Side-chain swaps in a minibinder against a Mucilaginibacter Lrp/AsnC regulator

Target, an Lrp/AsnC family transcriptional regulator from an unclassified Mucilaginibacter: MINNKLDQTDYRILDLLQQDAWISHKAIAHAVNKSATAVNVRIRKLNEEGFIKCYKAIIDKKKIGRNLTGFVKVNLEKHTEVSLSSFMTEVIKLEEVMECYHITGDFDFLLRISINDMEEYRNVLMKKISNLPGIANFTSHFVIAEVKHETGFKFKGIGGG

Starting binder, 77 residues: SRLRRLRRSLKRILRKLQNNEELSEAEAEQLQSVLSNATIHRGGESDDPFAFDAYDEEAWEVLKVLYKIMQELKRQQ

The site combined a helical face of the target, including M118, E119, Y121, R122, L125, M126 and S130, with a strand running from A136 to F142. The target's L68 and loop residues such as I135 and I144 bordered it. In the starting design, the binder's strand paired with the target's strand through backbone hydrogen bonds, from I40 to S140 and from R42 to F138. A binder loop carrying A54 and Y55 lay against the target's M126, and the binder's third helix stretched from the target's R122 past M118 to F142.

All structures and outcomes here were computed, and none was measured in an experiment. Each mutant was made from the running best, initially the starting design, and compared with it.

Mutant 1. L35Q replaced a leucine in the binder's second helix that only grazed the target's I144. The modelled interaction stayed about as strong, and the swap was not kept. Q35 grazed I144 too, while the binder's A38 lost its contact with the target's F142. So marginal a position seemed to accept a polar side chain as readily as a hydrophobic one.

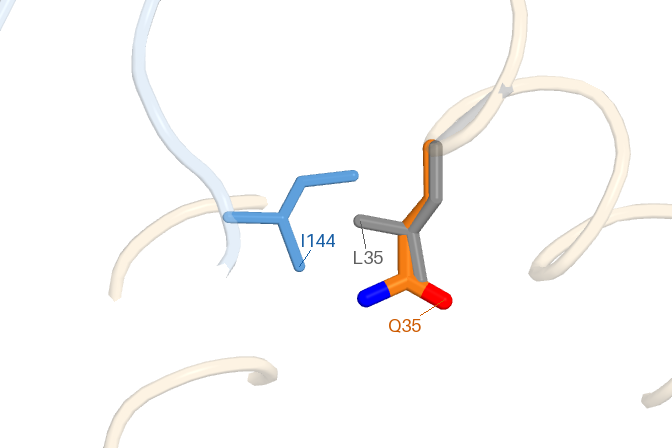
L35Q beside the target's I144, with the old side chain in gray, the new one in orange and target residues in blue. The close-ups each come from a single predicted structure, whose polar contacts are dashed; the text follows the consensus of the predictions, so the two can differ.

Mutant 2. R42W changed a binder strand residue that hydrogen-bonded to the side chain and backbone of the target's S130 and rested against F138. The modelled interaction got stronger, and this mutant became the running best. W42 kept the backbone pairing with F138 and spread over the target's M126, S130, I135, A136, N137 and F138. Elsewhere, the binder's M70 reached the target's I144, while A38 lost touch with the target's F142 and Y67 with its D117. The broad, rigid indole probably covered this partly hydrophobic patch between helix and strand better than a flexible arginine, enough to outweigh the lost hydrogen bonds.

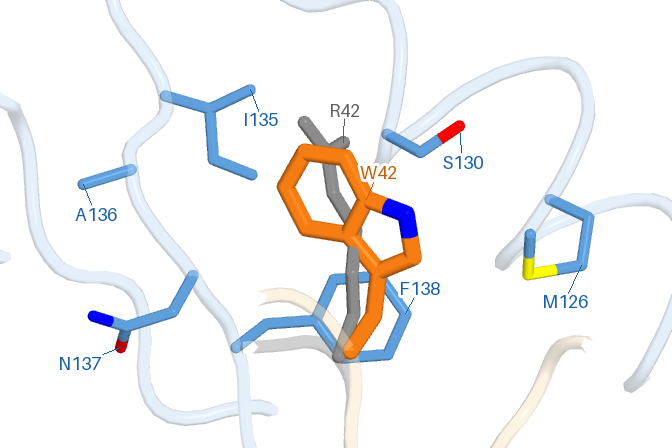
R42W with the target's M126, S130, I135, A136, N137 and F138.

Mutant 3. A38V enlarged a loop residue just before the binder's strand, which by then had no steady contact with the target. No real change in the modelled interaction followed, and the running best stood. V38 only brushed the target's F142, presumably burying too little surface to matter.

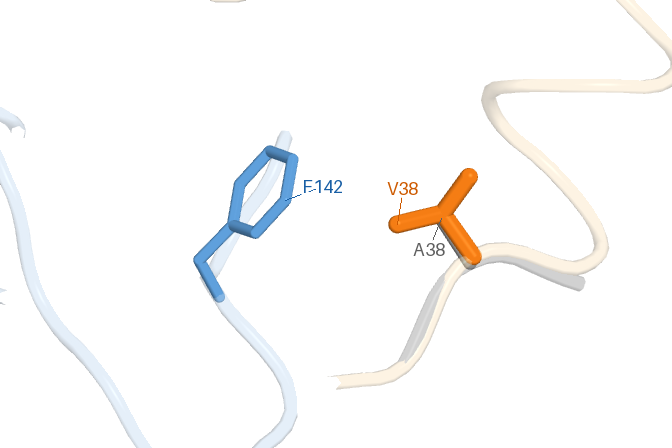
A38V near the target's F142.

Mutant 4. A54T+Y55D altered neighbouring binder loop residues that both lay against the target's M126. The modelled interaction held level, so neither swap was carried forward. T54 touched the target's M126 and F138, whereas D55 hardly reached M126. The binder's W42 also lost its contact with M126, and W60 its contact with the target's L125. Gains and losses may have cancelled, but the aromatic ring at position 55 appeared dispensable.

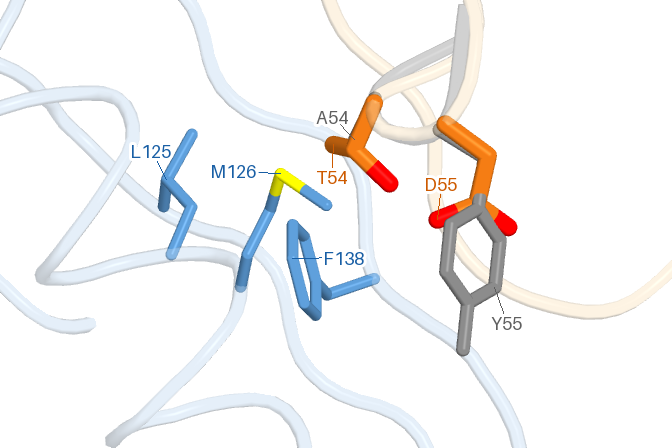
A54T+Y55D with the target's L125, M126 and F138.

Mutant 5. Q30L+Y55N combined a swap in the binder's second helix, where Q30 had no steady target contact, with removal of the tyrosine lying against the target's M126. The pair strengthened the modelled interaction, and both swaps entered the running best. L30 likewise stayed clear of the target, N55 only skimmed M126, and the binder's M70 lost its contact with the target's I144. These contacts did not explain the gain. Leucine favors helices and asparagine suits many turns, so the binder's own fold may have benefited, but neither swap was tested alone.

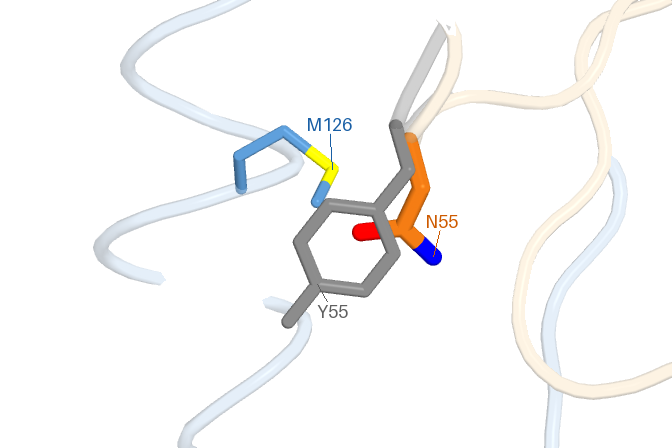
Y55N near the target's M126.

Mutant 6. K64Y+Q71M changed the binder's third helix, where K64 lay against the target's M118 and formed a salt bridge with E119, and Q71 had no steady partner. The modelled interaction was essentially unchanged, and the pair was set aside. Y64 leaned on M118 and E119 without the salt bridge, and M71 just reached the target's N67. The binder's W60 lost contact with the target's Y121, and L63 with M118. Packing by the new ring may have roughly repaid those losses.

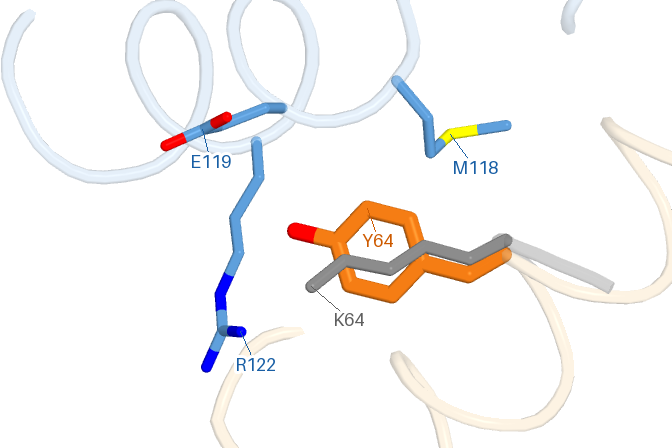
K64Y with the target's M118, E119 and R122.

Mutant 7. T39S+H41R+G44S+L66M changed the binder's strand, the loop after it and the third helix. T39 had rested against the target's T139 and H141, and the binder's H41 had lightly touched the target's F138 and T139. G44 had no steady contact, and L66 lay against the target's F142. With these swaps the modelled interaction grew stronger, and all four passed into the running best. S39 made only light contact with the target's T139, S140 and H141, R41 remained as marginal as the histidine, and S44 brushed the target's N137. M66 stayed against F142, and the binder's M70 regained the target's I144. A flexible methionine might have let the helix settle better there, but the contacts changed little and no single swap could be credited.

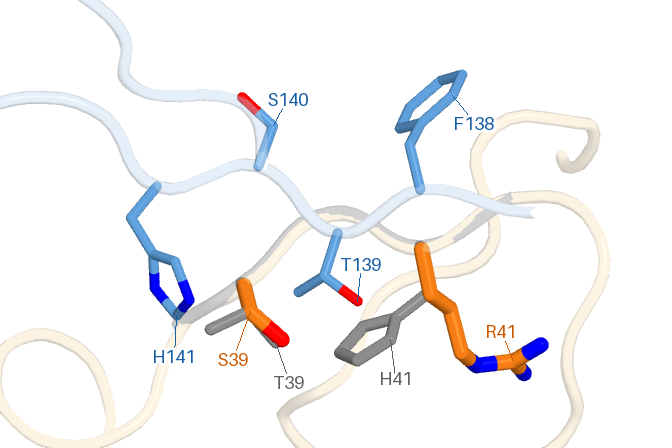
T39S+H41R with the target's F138, T139, S140 and H141.

Mutant 8. K64Y, this time alone, replaced the binder lysine that touched the target's M118 and paired with E119. The modelled interaction came out neither stronger nor weaker, and K64 stayed. Y64 retained only the contact with M118. With no second swap to mask an effect, this suggested that the salt bridge contributed little, as is common when water competes for both charges.

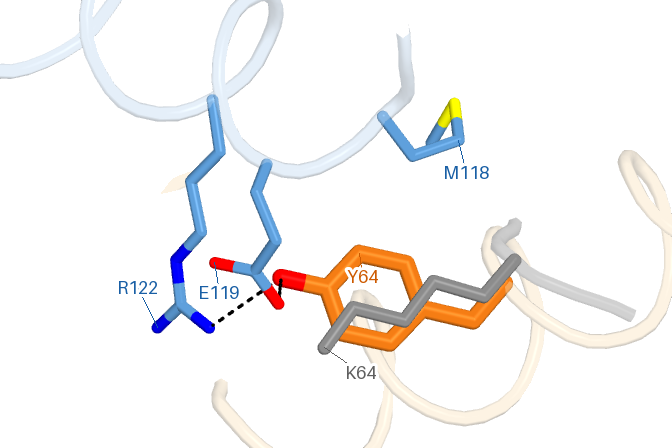
K64Y with the target's M118, E119 and R122.

Mutant 9. E57L removed the glutamate in the binder's third helix that formed a salt bridge with the target's R122. This left the modelled interaction about where it had been, and the swap was dropped. L57 lay against R122, while the binder's A54 lost contact with the target's M126. Arginine offers a hydrocarbon stem as well as a charge, so nonpolar packing may have stood in for the ion pair.

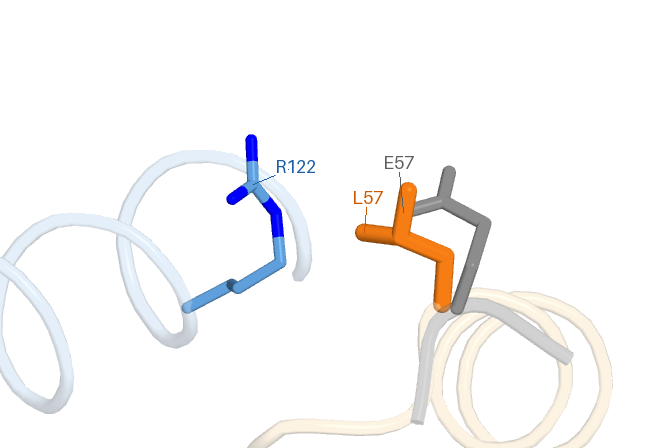
E57L beside the target's R122.

Mutant 10. S44E+K64Q changed the binder serine that brushed the target's N137 and the lysine that engaged the target's M118 and E119. The strength of the modelled interaction hardly moved, and the running best was retained. E44 sat more firmly against N137, while Q64 lost the salt bridge and only grazed M118. The binder's A38 gained a backbone hydrogen bond to the target's H141, and R41 both hydrogen-bonded to and rested on the target's T139. Gains along the strand may have offset losses at the helix, or neither may have counted for much.

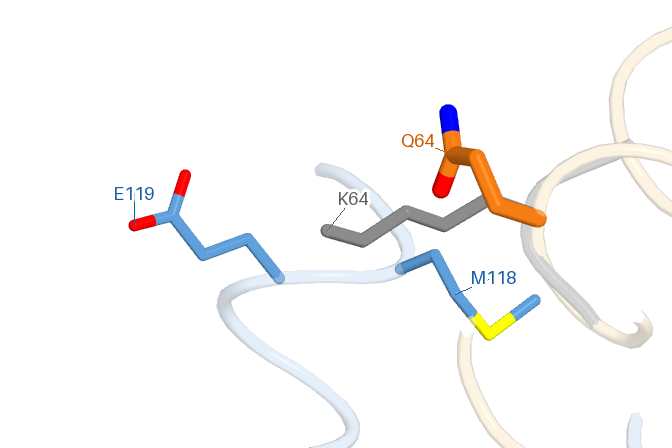
K64Q with the target's M118 and E119.

Mutant 11. K74R swapped a lysine near the end of the binder's third helix that had no steady target contact. The modelled interaction remained much the same, so the swap was not adopted. R74 did hydrogen-bond to the backbone of the target's V143 and I144. At the rim of the site, such bonds probably replaced similar ones to water, with little net benefit.

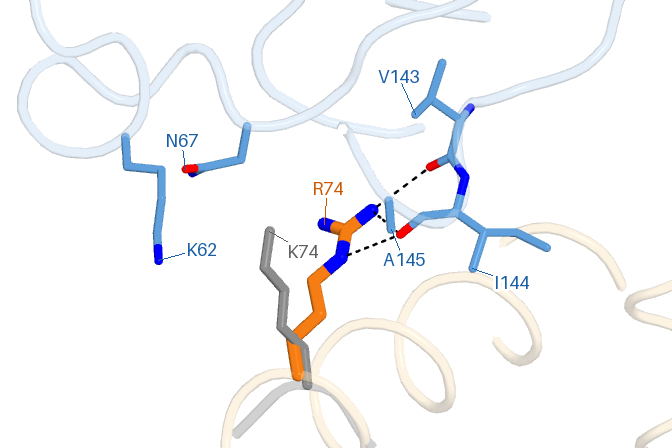
K74R with the target's K62, N67, V143, I144 and A145.

Mutant 12. S39T restored the original residue in the binder's strand, where serine lightly touched the target's T139, S140 and H141. The reversal made no appreciable difference to the modelled interaction, and S39 remained. T39 again rested against T139 and H141, while the binder's M70 lost the target's F142 and I144. Either small hydroxyl side chain seemed to serve, which made T39S an unlikely sole source of the gain in mutant 7.

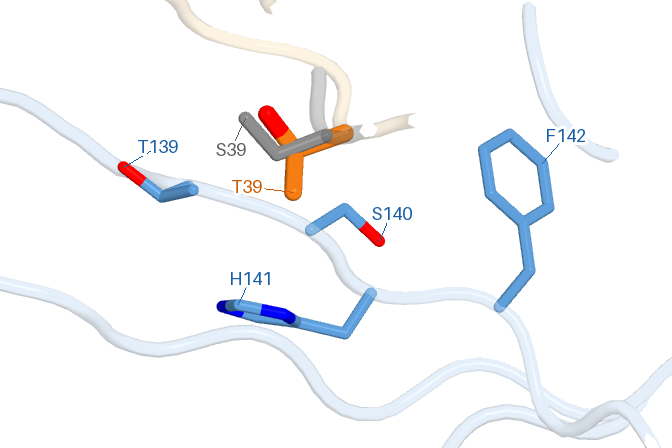
S39T with the target's T139, S140, H141 and F142.

Mutant 13. K68R exchanged one positive side chain for another at a position in the binder's third helix with no steady target contact. The modelled interaction was about as strong as before, and the lysine was kept. R68 found no partner either, so the swap presumably offered the target nothing new.

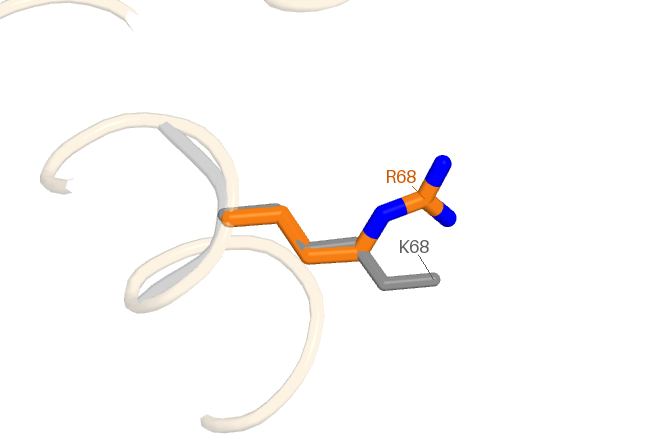
K68R, with no target residue close enough to be drawn.

Mutant 14. S44H put a ring in the loop after the binder's strand, where serine skimmed the target's N137. There was no clear shift in the modelled interaction, and the running best did not change. H44 lay against N137 and hydrogen-bonded to the target's T139 and the backbone of F138, while the binder's W42 lost contact with the target's A136. As with glutamate here, added contact with this polar edge perhaps only repaid the cost of displacing water.

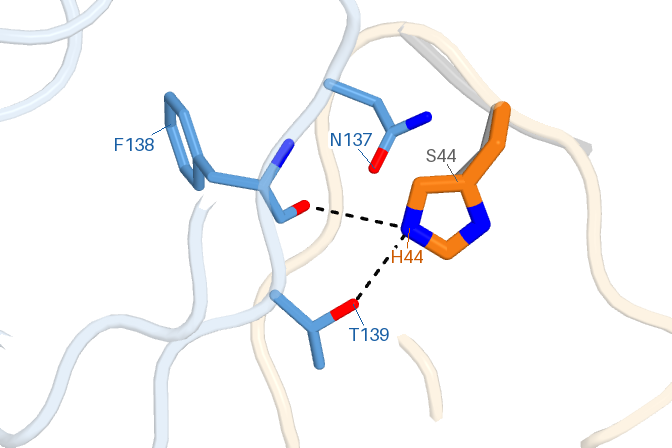
S44H with the target's N137, F138 and T139.

Mutant 15. A54I enlarged the binder's loop alanine that sat against the target's M126. The modelled interaction stayed level, and the swap was left out. I54 touched the target's R122, L125 and M126 and made a backbone hydrogen bond to R122. The binder's I40 gained side-chain contact with the target's S140, and Y67 with its F142. However, W42 lost the target's M126 and W60 its L125, just as in the mutant carrying T54. A branched residue here probably took over surface that the tryptophans already covered.

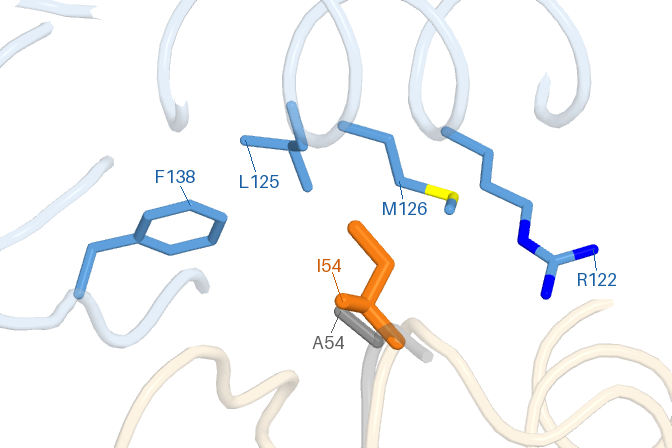
A54I with the target's R122, L125, M126 and F138.

Mutant 16. A38H+W42Y+W60Q+M70W altered positions across the binder's interface. A38 had grazed the target's H141, and W42 had covered the patch from the target's M126 to F138. W60 had lain across the target's M118, Y121, R122 and L125, and M70 against its F142 and I144. The modelled interaction became far weaker, and the mutant was discarded. Y42 kept the backbone pairing but no longer reached the target's A136 or N137. Q60 touched and hydrogen-bonded to R122 alone, and the binder's E57 lost its salt bridge to that arginine. W70 shifted to the target's L68, while H38 met F142 and the binder's S44 settled against N137. Uncovering the hydrophobic helix face beneath W60 was a plausible cause, though the simultaneous swaps left the blame unassigned.

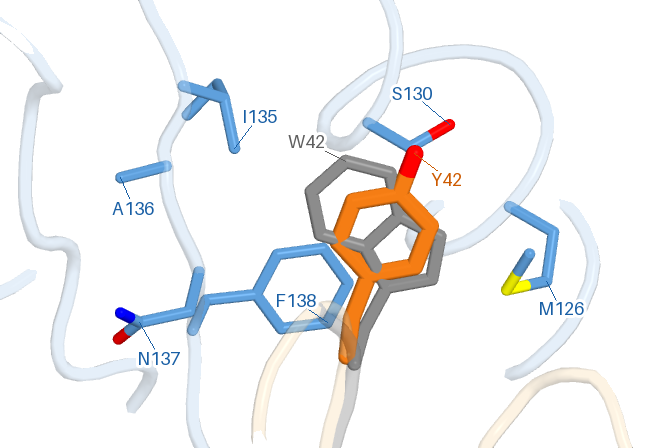
W42Y with the target's M126, S130, I135, A136, N137 and F138.

Mutant 17. A54E+N55F+L63K+Y67F changed the binder's loop and third helix. A54 had sat against the target's M126, which N55 only skimmed. L63 had rested on the target's M118, and Y67 on its L68 and M118. Together the swaps made the modelled interaction far weaker, and none was kept. The mutant could not be placed reliably on the target, so no new contacts could be read. Putting charged glutamate and lysine against the target's methionines was a likely penalty, but the phenylalanine swaps could also have contributed.

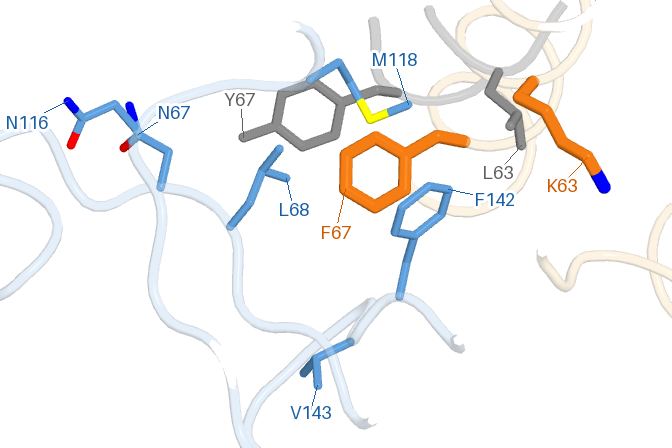
L63K+Y67F with the target's N67, L68, N116, M118, F142 and V143.

The best design overall was mutant 7, which carried Q30L+T39S+H41R+R42W+G44S+Y55N+L66M. Its modelled interaction was far stronger than that of the starting design, and its interface was predicted with confidence.

Final binder: SRLRRLRRSLKRILRKLQNNEELSEAEAELLQSVLSNASIRWGSESDDPFAFDANDEEAWEVLKVMYKIMQELKRQQ

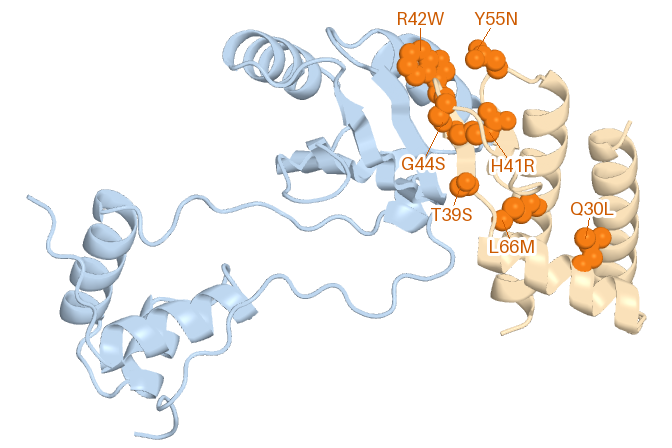
The final complex, with the target in pale blue, the binder in pale orange and the side chains that differ from the start as orange spheres.

Against this target, the predictions favored a paired strand flanked by broad hydrophobic contacts. The binder's I40 and W42 held the backbone pairing with the target's S140 and F138, with I40 lying against the target's Y121 and L125. Tryptophan at position 42, covering the patch between the target's M126 and F138, was the only swap shown to improve predicted binding by itself. On the third helix, the favored arrangement had a large aromatic at 60 across the target's M118, Y121, R122 and L125, nonpolar L63 and aromatic Y67 around M118, and methionines at 66 and 70 against the target's F142. Support for these helix positions came from contacts and combined swaps, so their individual worth remained uncertain.

Alanine sufficed at binder position 54, and position 55 needed no ring. The salt bridges from the binder's E57 and K64 were each replaceable, and extra polar contacts from positions 44 and 74 brought no predicted gain. The predictions argued against combinations that shrank both tryptophans while adding bulk at 70, or that placed charges at 54 and 63 against the target's M126 and M118.